Client: The target is a carrier domain-containing protein from Bordetella, possibly just one domain of it: MKNTSLEEFIESFLTACDFVEDVRVTGQSRFDEMADFDSLAMLGVIIMMEAEYGRPVTADKVFTLGTVGALHAYAQGAA

The starting antibody Fv, VH and VL, is: VH: QITLKESGPTLVKPTQTLTLTCTVSGFSLSTSIMHWIRQPPGKALEWLGVIWPAGKKYYNAAFMSRLTITKDNSKNQVVLTMNNMDPVDTATYYCAREDLDAAALVYWGQGTLVTVSS VL: DIQMTQSPSSLSASVGDRVTITCKASQDIYRYLAWYQQKPGKAPKLLIYDASSRYTGVPDRFSGSGYGTDFTFTISSLQPEDIATYFCQQTKSVQTTFGQGTKLEIK

The predicted pose of the binder on its target:
Amino acid sequence: MKNTSLEEFIESFLTACDFVEDVRVTGQSRFDEMADFDSLAMLGVIIMMEAEYGRPVTADKVFTLGTVGALHAYAQGAA
Amino acid sequence: QITLKESGPTLVKPTQTLTLTCTVSGFSLSTSIMHWIRQPPGKALEWLGVIWPAGKKYYNAAFMSRLTITKDNSKNQVVLTMNNMDPVDTATYYCAREDLDAAALVYWGQGTLVTVSS
Amino acid sequence: DIQMTQSPSSLSASVGDRVTITCKASQDIYRYLAWYQQKPGKAPKLLIYDASSRYTGVPDRFSGSGYGTDFTFTISSLQPEDIATYFCQQTKSVQTTFGQGTKLEIK
Repeated sequence: MKNTSLEEFIESFLTACDFVEDVRVTGQSRFDEMADFDSLAMLGVIIMMEAEYGRPVTADKVFTLGTVGALHAYAQGAA
Repeated sequence: QITLKESGPTLVKPTQTLTLTCTVSGFSLSTSIMHWIRQPPGKALEWLGVIWPAGKKYYNAAFMSRLTITKDNSKNQVVLTMNNMDPVDTATYYCAREDLDAAALVYWGQGTLVTVSS
Repeated sequence: DIQMTQSPSSLSASVGDRVTITCKASQDIYRYLAWYQQKPGKAPKLLIYDASSRYTGVPDRFSGSGYGTDFTFTISSLQPEDIATYFCQQTKSVQTTFGQGTKLEIK
């Protein structure tokens, strides 16, 4: 498991999502409040989670976690 | 203790290029999100841009053609370069560190006034 | 881009008064709004984030509320040290913008 700061994680997240518009993301950002978080962005996140953090996720798991901060905690080993 | 300090010229002639340096201590730029903001005298704050830990950058669309932000993690420096300065660019320039837990700009430098005049 | 209209532009109040400042966003920014205090010659100081959360060390007399486009900042009992200009900031977009400020004076 890769131990990274929230800042490093969100930078990777932004790269993985490859948003067309400049989307502001913080640890409190909710996936269901992020209009630009479409299926391509979700696929990018799923790939990033496995490739960079070794923690596979499904789309359902991402939405269950709810926030970008919770996804970061999951990447760090949280359940 | 966290400190940020802006340095550079206080007077610039129209058309010249402004270079400001933000020198930081008490934290690592390699894990920090750094912003530049300015405030014209008596007016609202105006966001200029941001640089992320691995170098991802975003600029205010109104300024992006003449604005560059760079950093050197080993020197603890973030650098703002702004081309083709005009008297309307007279402002106090701040660097600031974002706190992602607060989703806001928590640590600010004291600011430096840059006057653009003939 | 998202415009923030802040009102009033200035106000005068007595120690102990309840003070209310508003910001209106030109489009839905959900709860992504911060409030800052700025004293003359100083950088802004964060008071409120996410519309209603007080930052660490900020006194209980400072509060914020709102969602969507209409936001309110309140000082429940004005103190002498609260003389400052107060700004809102939308934090929804990377193209973040600030209100024009409210100058608060005592009496």

Consultant: Every structure and change in binding discussed here is a prediction, not a measurement.

Client: With each chain numbered sequentially, the first variant takes VL lysine 92 to isoleucine and VL valine 94 to leucine. Lys92 grazes target Arg24, while Val94 rests against target Asp22, Val23 and Arg24. What happens?

Consultant: The pair is predicted to be harmful, so the starting design stays. No reliable bound structure emerges, and neither swap can be singled out.

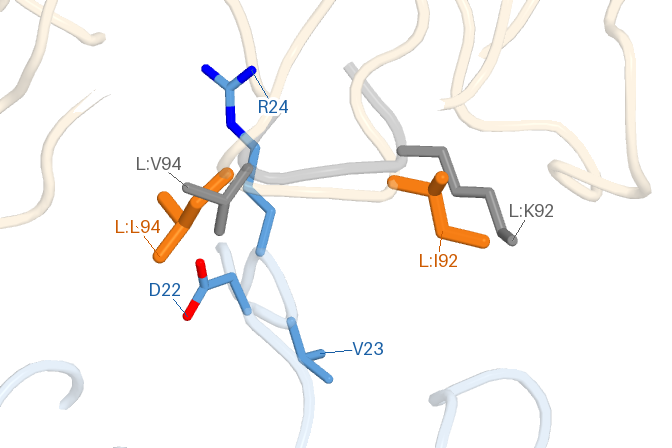
VL lysine 92 to isoleucine and valine 94 to leucine near target Asp22, Val23 and Arg24, with old side chains gray, new ones orange and target residues blue. Only one of the repeated predictions is pictured each time, with dashes for its possible hydrogen bonds; the text counts only contacts that most of the models share.

Client: What about VH tryptophan 52 to leucine? Trp52, in CDR-H2, lies against Ile10, Glu11 and Leu14 on a target helix.

Consultant: That is predicted to be harmful, and the antibody's placement becomes uncertain. Leucine probably cannot cover the helix as a broad aromatic ring does.

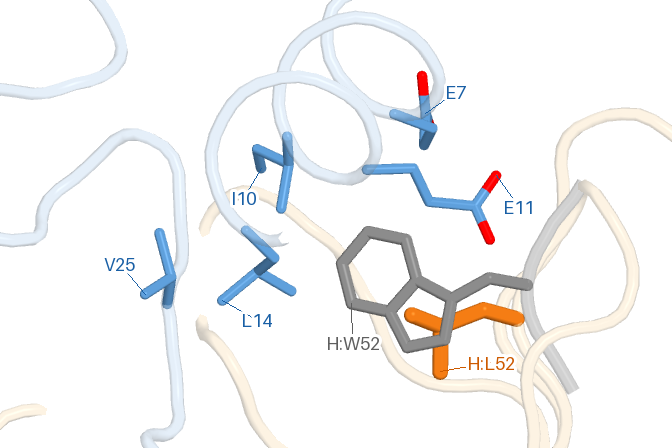
VH tryptophan 52 to leucine, beside target Ile10, Glu11 and Leu14.

Client: And VH alanine 103 to glycine, in CDR-H3? Ala103 touches target Thr26, and its backbone hydrogen-bonds to target Arg24.

Consultant: This swap is predicted to be helpful and gives the best design so far. Gly103 only brushes target Arg24, Thr26 and Gln28, but VH Leu100 gains a backbone-to-backbone hydrogen bond with target Gly27, and VL Tyr32 meets target Ser29. CDR-H2 loses some contacts with the helix. Removing the methyl group may let CDR-H3 settle better against the target loop.

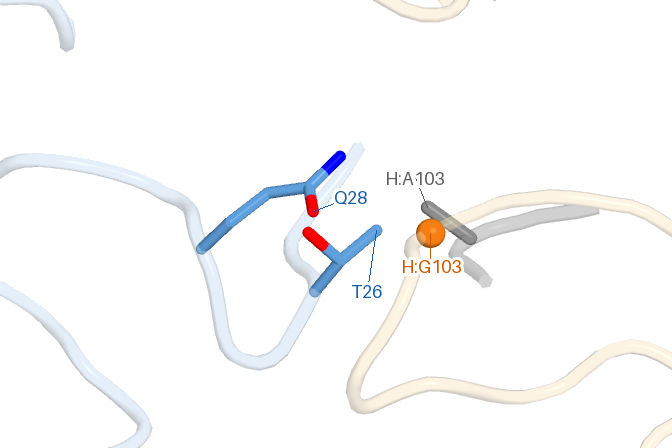
VH alanine 103 to glycine, with target Thr26 and Gln28.

Client: Keeping that glycine, suppose we take VL valine 94 to glutamate. This CDR-L3 valine still contacts target Asp22, Val23 and Arg24.

Consultant: Glutamate is predicted to be very harmful, with no dependable model of the complex. Target Arg24 might look like a charge partner, but Asp22 could repel the acid, and the longer side chain may not fit.

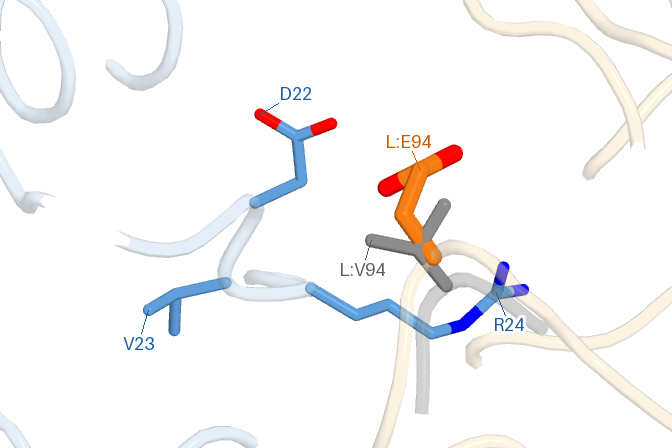
VL valine 94 to glutamate, facing target Asp22, Val23 and Arg24.

Client: The next variant combines VH leucine 100 to arginine with VH aspartate 101 to glutamate. Besides its bond to Gly27, Leu100 touches target Leu6, Glu7, Ile10 and Thr26. Asp101 skims target Leu6 and Gln28.

Consultant: Together they are predicted to be harmful. Arg100 keeps the Leu6 contact and forms a salt bridge with target Glu7, while the Glu101 backbone bonds to target Gln28. However, position 100 loses target Ile10, Thr26 and Gly27. A long arginine may unseat the loop, though the two effects cannot be separated.

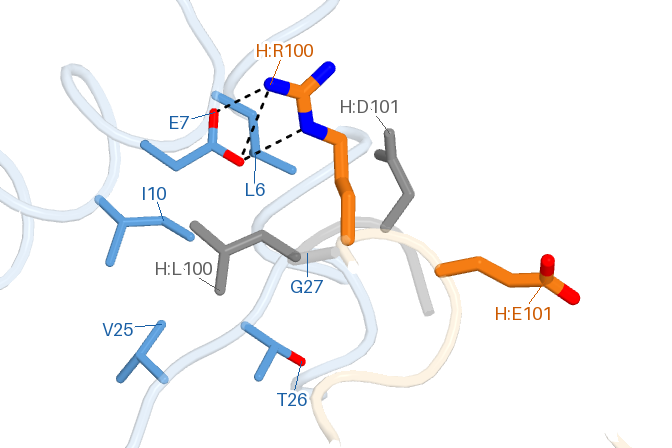
VH leucine 100 to arginine and aspartate 101 to glutamate, near target Leu6, Glu7, Ile10 and Gly27.

Client: How does VL valine 94 to leucine fare alone, where valine meets target Asp22, Val23 and Arg24?

Consultant: It is predicted to be very harmful, and the binding arrangement is unresolved. Leucine is hydrophobic like valine, so shape seems to matter: both replacements here reach farther and lack valine's branch next to the backbone.

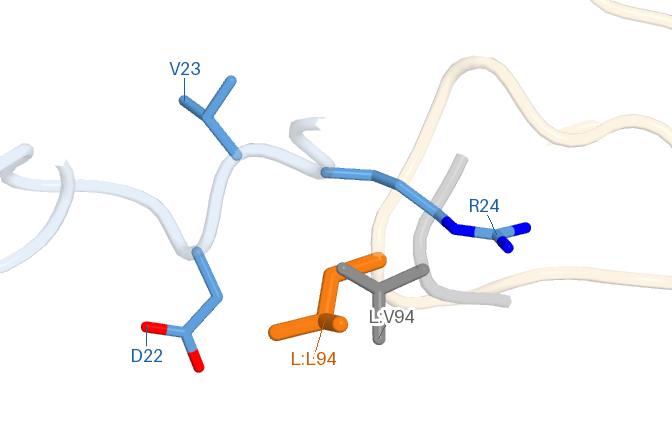
VL valine 94 to leucine, against target Asp22, Val23 and Arg24.

Client: Consider VH leucine 100 to tyrosine with VL aspartate 50 to proline. Leu100 sits among target Leu6, Glu7, Ile10, Thr26 and Gly27, and Asp50, in CDR-L2, touches target Gln28.

Consultant: This combination is predicted to be very harmful. There is no trustworthy structure to inspect. The ring could crowd the target, proline could distort CDR-L2, or both.

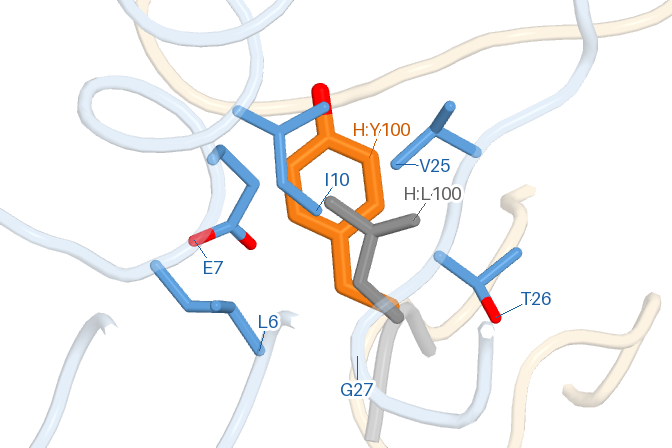
VH leucine 100 to tyrosine, among target Leu6, Glu7, Ile10 and Thr26.

Client: What of VH tryptophan 52 to threonine plus VH leucine 100 to tryptophan? Trp52 now touches target Ile10 and Glu11, and Leu100 has those same neighbors between helix and loop.

Consultant: The variant is predicted to be very harmful and cannot be placed on the target with confidence. It plausibly removes a useful ring at 52 while adding too much bulk at 100, but neither swap is isolated.

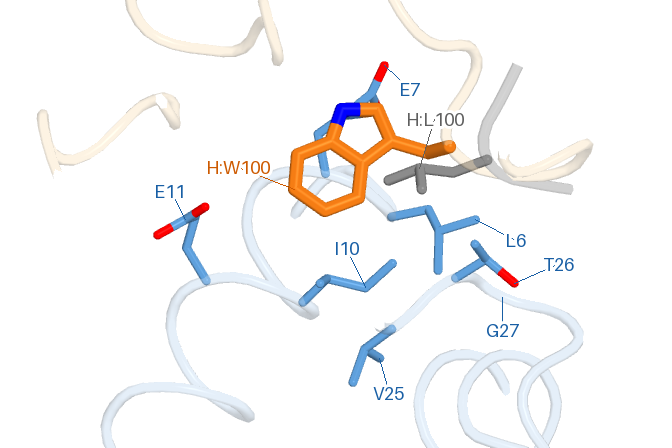
VH leucine 100 to tryptophan, with target Leu6, Glu7, Ile10, Glu11 and Thr26.

Client: And VL aspartate 50 to glutamate, where the aspartate leans on target Gln28?

Consultant: Lengthening the acid is predicted to be harmful. Glu50 still touches Gln28. Nearby, VL Tyr32 gains a hydrogen bond to target Glu33 but loses target Ser29, and VL Tyr67 loses its contact with Glu33. These mixed changes do not clearly explain the result.

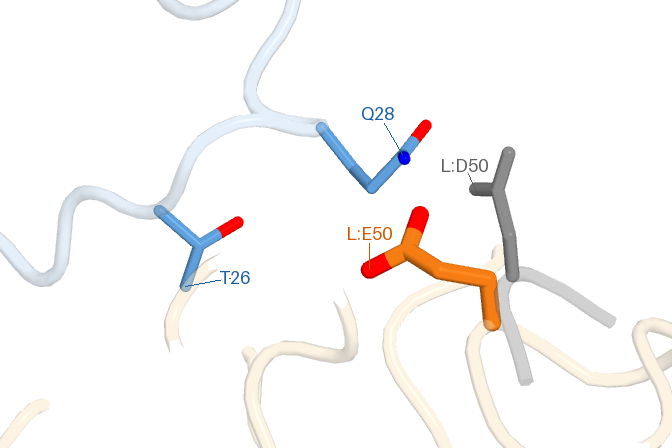
VL aspartate 50 to glutamate, beside target Thr26 and Gln28.

Client: Next is VL arginine 31 to serine, in CDR-L1. Arg31 makes a salt bridge with target Glu33 and lies close to target Arg30.

Consultant: Serine is predicted to be helpful, and it joins VH Gly103 in the best design so far. Ser31 hydrogen-bonds to target Arg30, which also gains a salt bridge with VL Asp50 and a contact with VL Tyr32. That tyrosine now hydrogen-bonds to target Glu33. Relieving the repulsion between two arginines probably outweighs losing the original salt bridge.

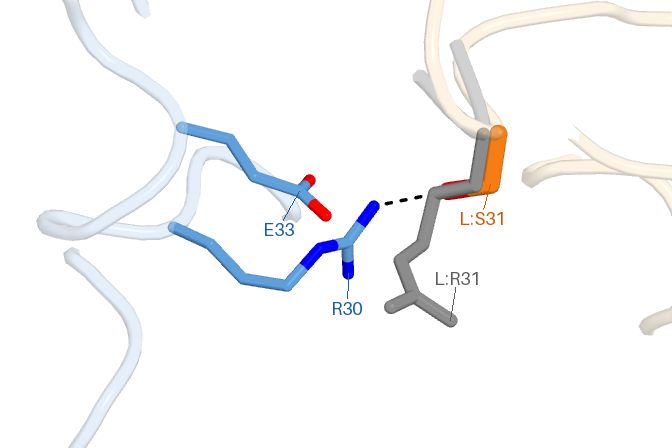
VL arginine 31 to serine, with target Arg30 and Glu33.

Client: From there, what about VL threonine 91 to glutamine and VL threonine 96 to proline? In CDR-L3, the Thr91 backbone bonds to target Arg24, which Thr96 only just reaches.

Consultant: These swaps are predicted to be harmful as a pair. Both new residues meet Arg24 much as the old ones do, so the contacts leave the outcome unexplained.

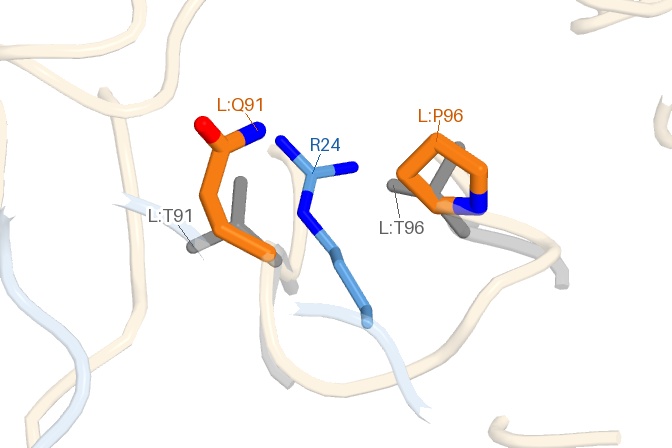
VL threonine 91 to glutamine and threonine 96 to proline, around target Arg24.

Client: How about VH proline 53 to asparagine? This CDR-H2 proline rests against target Glu11.

Consultant: That swap is predicted to be very harmful. Asn53 keeps the contact and adds a backbone hydrogen bond to Glu11, yet VL Ser31, Tyr32 and Asp50 all lose interactions with target Arg30. Proline's rigid ring may hold CDR-H2 in a shape that helps orient the whole Fv.

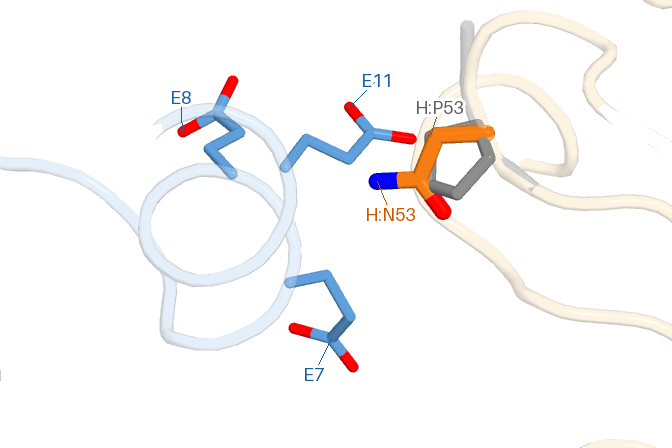
VH proline 53 to asparagine, near target Glu7, Glu8 and Glu11.

Client: Suppose we take VH leucine 100 to alanine. The leucine still touches target Leu6, Glu7, Ile10 and Thr26, with its backbone bonded to Gly27.

Consultant: Alanine is predicted to be helpful and is carried forward. It gives up target Ile10 and Thr26, keeps Leu6, Glu7 and the Gly27 bond, and adds a backbone hydrogen bond to Glu7. VH Thr31 now touches target Glu8, and the VH Gly55 backbone bonds to target Glu11. A small side chain likely lets the heavy-chain loops approach the helix, consistent with the poorer variants containing arginine, tyrosine or tryptophan here.

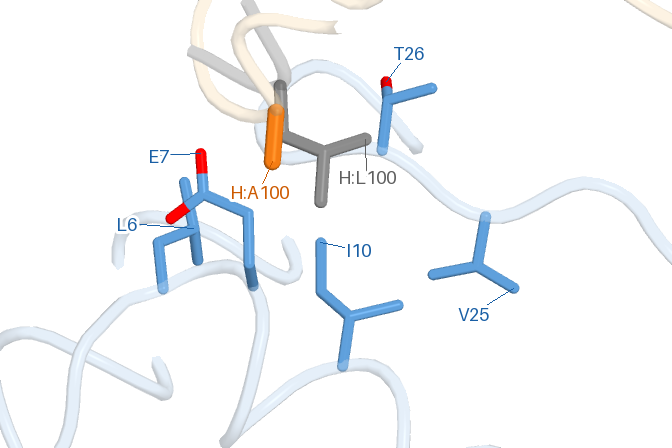
VH leucine 100 to alanine, among target Leu6, Glu7, Ile10 and Thr26.

Client: And VH glycine 103 to leucine? In the best design so far, the Gly103 backbone hydrogen-bonds to target Arg24.

Consultant: Here leucine is predicted to be very harmful. It touches target Thr26, but the Arg24 bond disappears, as do the backbone bonds from VH Ala100 to target Gly27 and VH Asp101 to target Gln28. Since glycine also outranks alanine, a side chain here probably wedges the two loops apart.

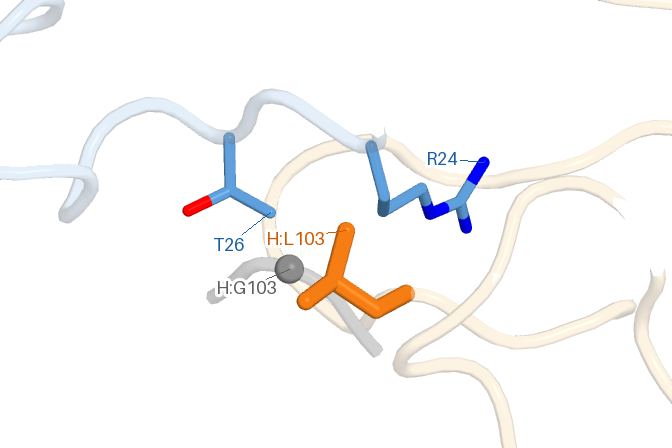
VH glycine 103 to leucine, beside target Arg24 and Thr26.

Client: What happens with VH tryptophan 52 to tyrosine and VH aspartate 101 to alanine? Trp52 currently contacts target Ile10, Glu11 and Leu14, and the Asp101 backbone bonds to target Gln28.

Consultant: The combination is predicted to be helpful, so both enter the best design so far. Tyr52 covers target Glu11 and Leu14, Ala101 retains the backbone bond, and VL Tyr32 gains contacts with target Gln28 and Glu33. A smaller aromatic ring may suffice, and shedding a negative charge may suit this acidic target, but neither swap can take the credit alone.

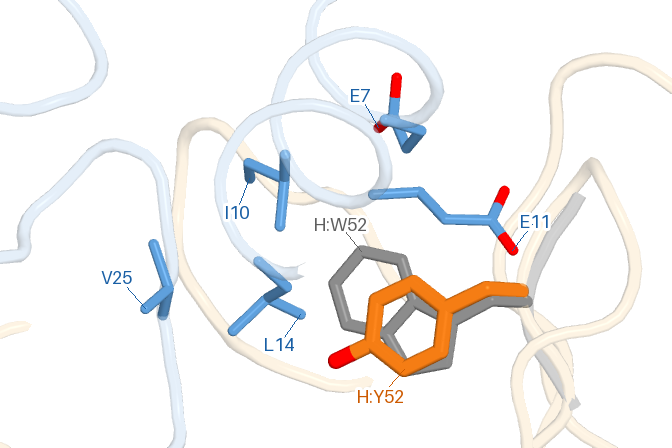
VH tryptophan 52 to tyrosine, against target Ile10, Glu11 and Leu14.

Client: What about VH threonine 31 to isoleucine, in CDR-H1? Thr31 touches target Glu8, and its backbone hydrogen-bonds to target Ser5.

Consultant: It is predicted to be harmless, leaving binding about unchanged, so threonine stays. Ile31 makes the same contacts, probably because the hydrogen bond needs only the backbone and both side chains branch similarly.

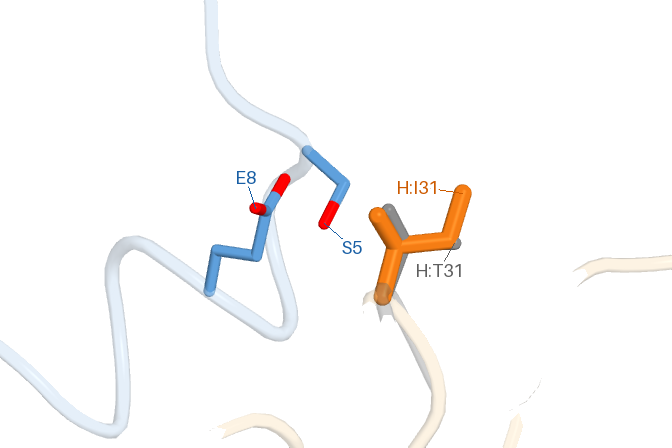
VH threonine 31 to isoleucine, with target Ser5 and Glu8.

Client: Which design ranks best overall?

Consultant: The one carrying VH Tyr52, Ala100, Ala101 and Gly103 with VL Ser31. Its predicted binding is far better than the starting design's, and its interface is modelled with confidence.

Its sequence is: VH: QITLKESGPTLVKPTQTLTLTCTVSGFSLSTSIMHWIRQPPGKALEWLGVIYPAGKKYYNAAFMSRLTITKDNSKNQVVLTMNNMDPVDTATYYCAREDAAAGALVYWGQGTLVTVSS VL: DIQMTQSPSSLSASVGDRVTITCKASQDIYSYLAWYQQKPGKAPKLLIYDASSRYTGVPDRFSGSGYGTDFTFTISSLQPEDIATYFCQQTKSVQTTFGQGTKLEIK

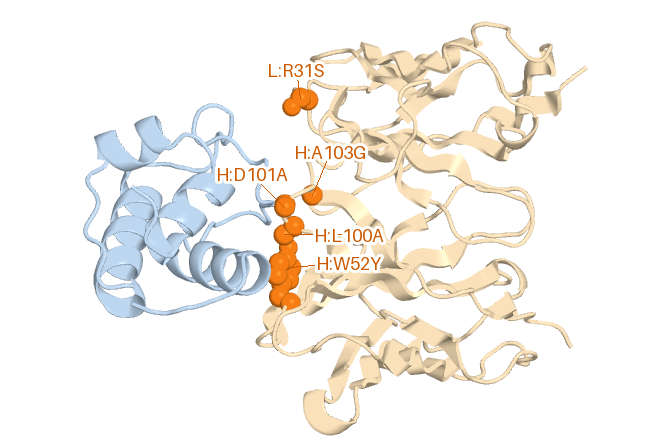
The whole final complex, with the target pale blue, the binder pale orange and side chains that differ from the start as orange spheres.

Client: So what does this target want from a binder?

Consultant: The predictions favor small CDR-H3 residues that let the backbone do the bonding: alanine at VH 100 and glycine at VH 103, reaching target Glu7, Gly27 and Arg24, with alanine also fitting at VH 101 beside target Gln28. Along the target helix, they favor an aromatic ring at VH 52 over Glu11 and Leu14, and proline at VH 53, just before the backbone stretch that bonds to Glu11.

On the target loop, compact VL Val94 suits Asp22 through Arg24, while VH Glu98 forms a salt bridge with Arg24. VL Asp50 is preferred to glutamate beside target Gln28, and VL Tyr32 and Tyr67 hydrogen-bond to target Glu33. At VL 31, small, neutral serine is preferred to arginine, although its bond to target Arg30 is absent from the final model.

The predictions argue against bulk at VH 100 or 103, longer side chains at VL 94, losing the aromatic ring at VH 52 or the proline at VH 53, and positive charge beside target Arg30.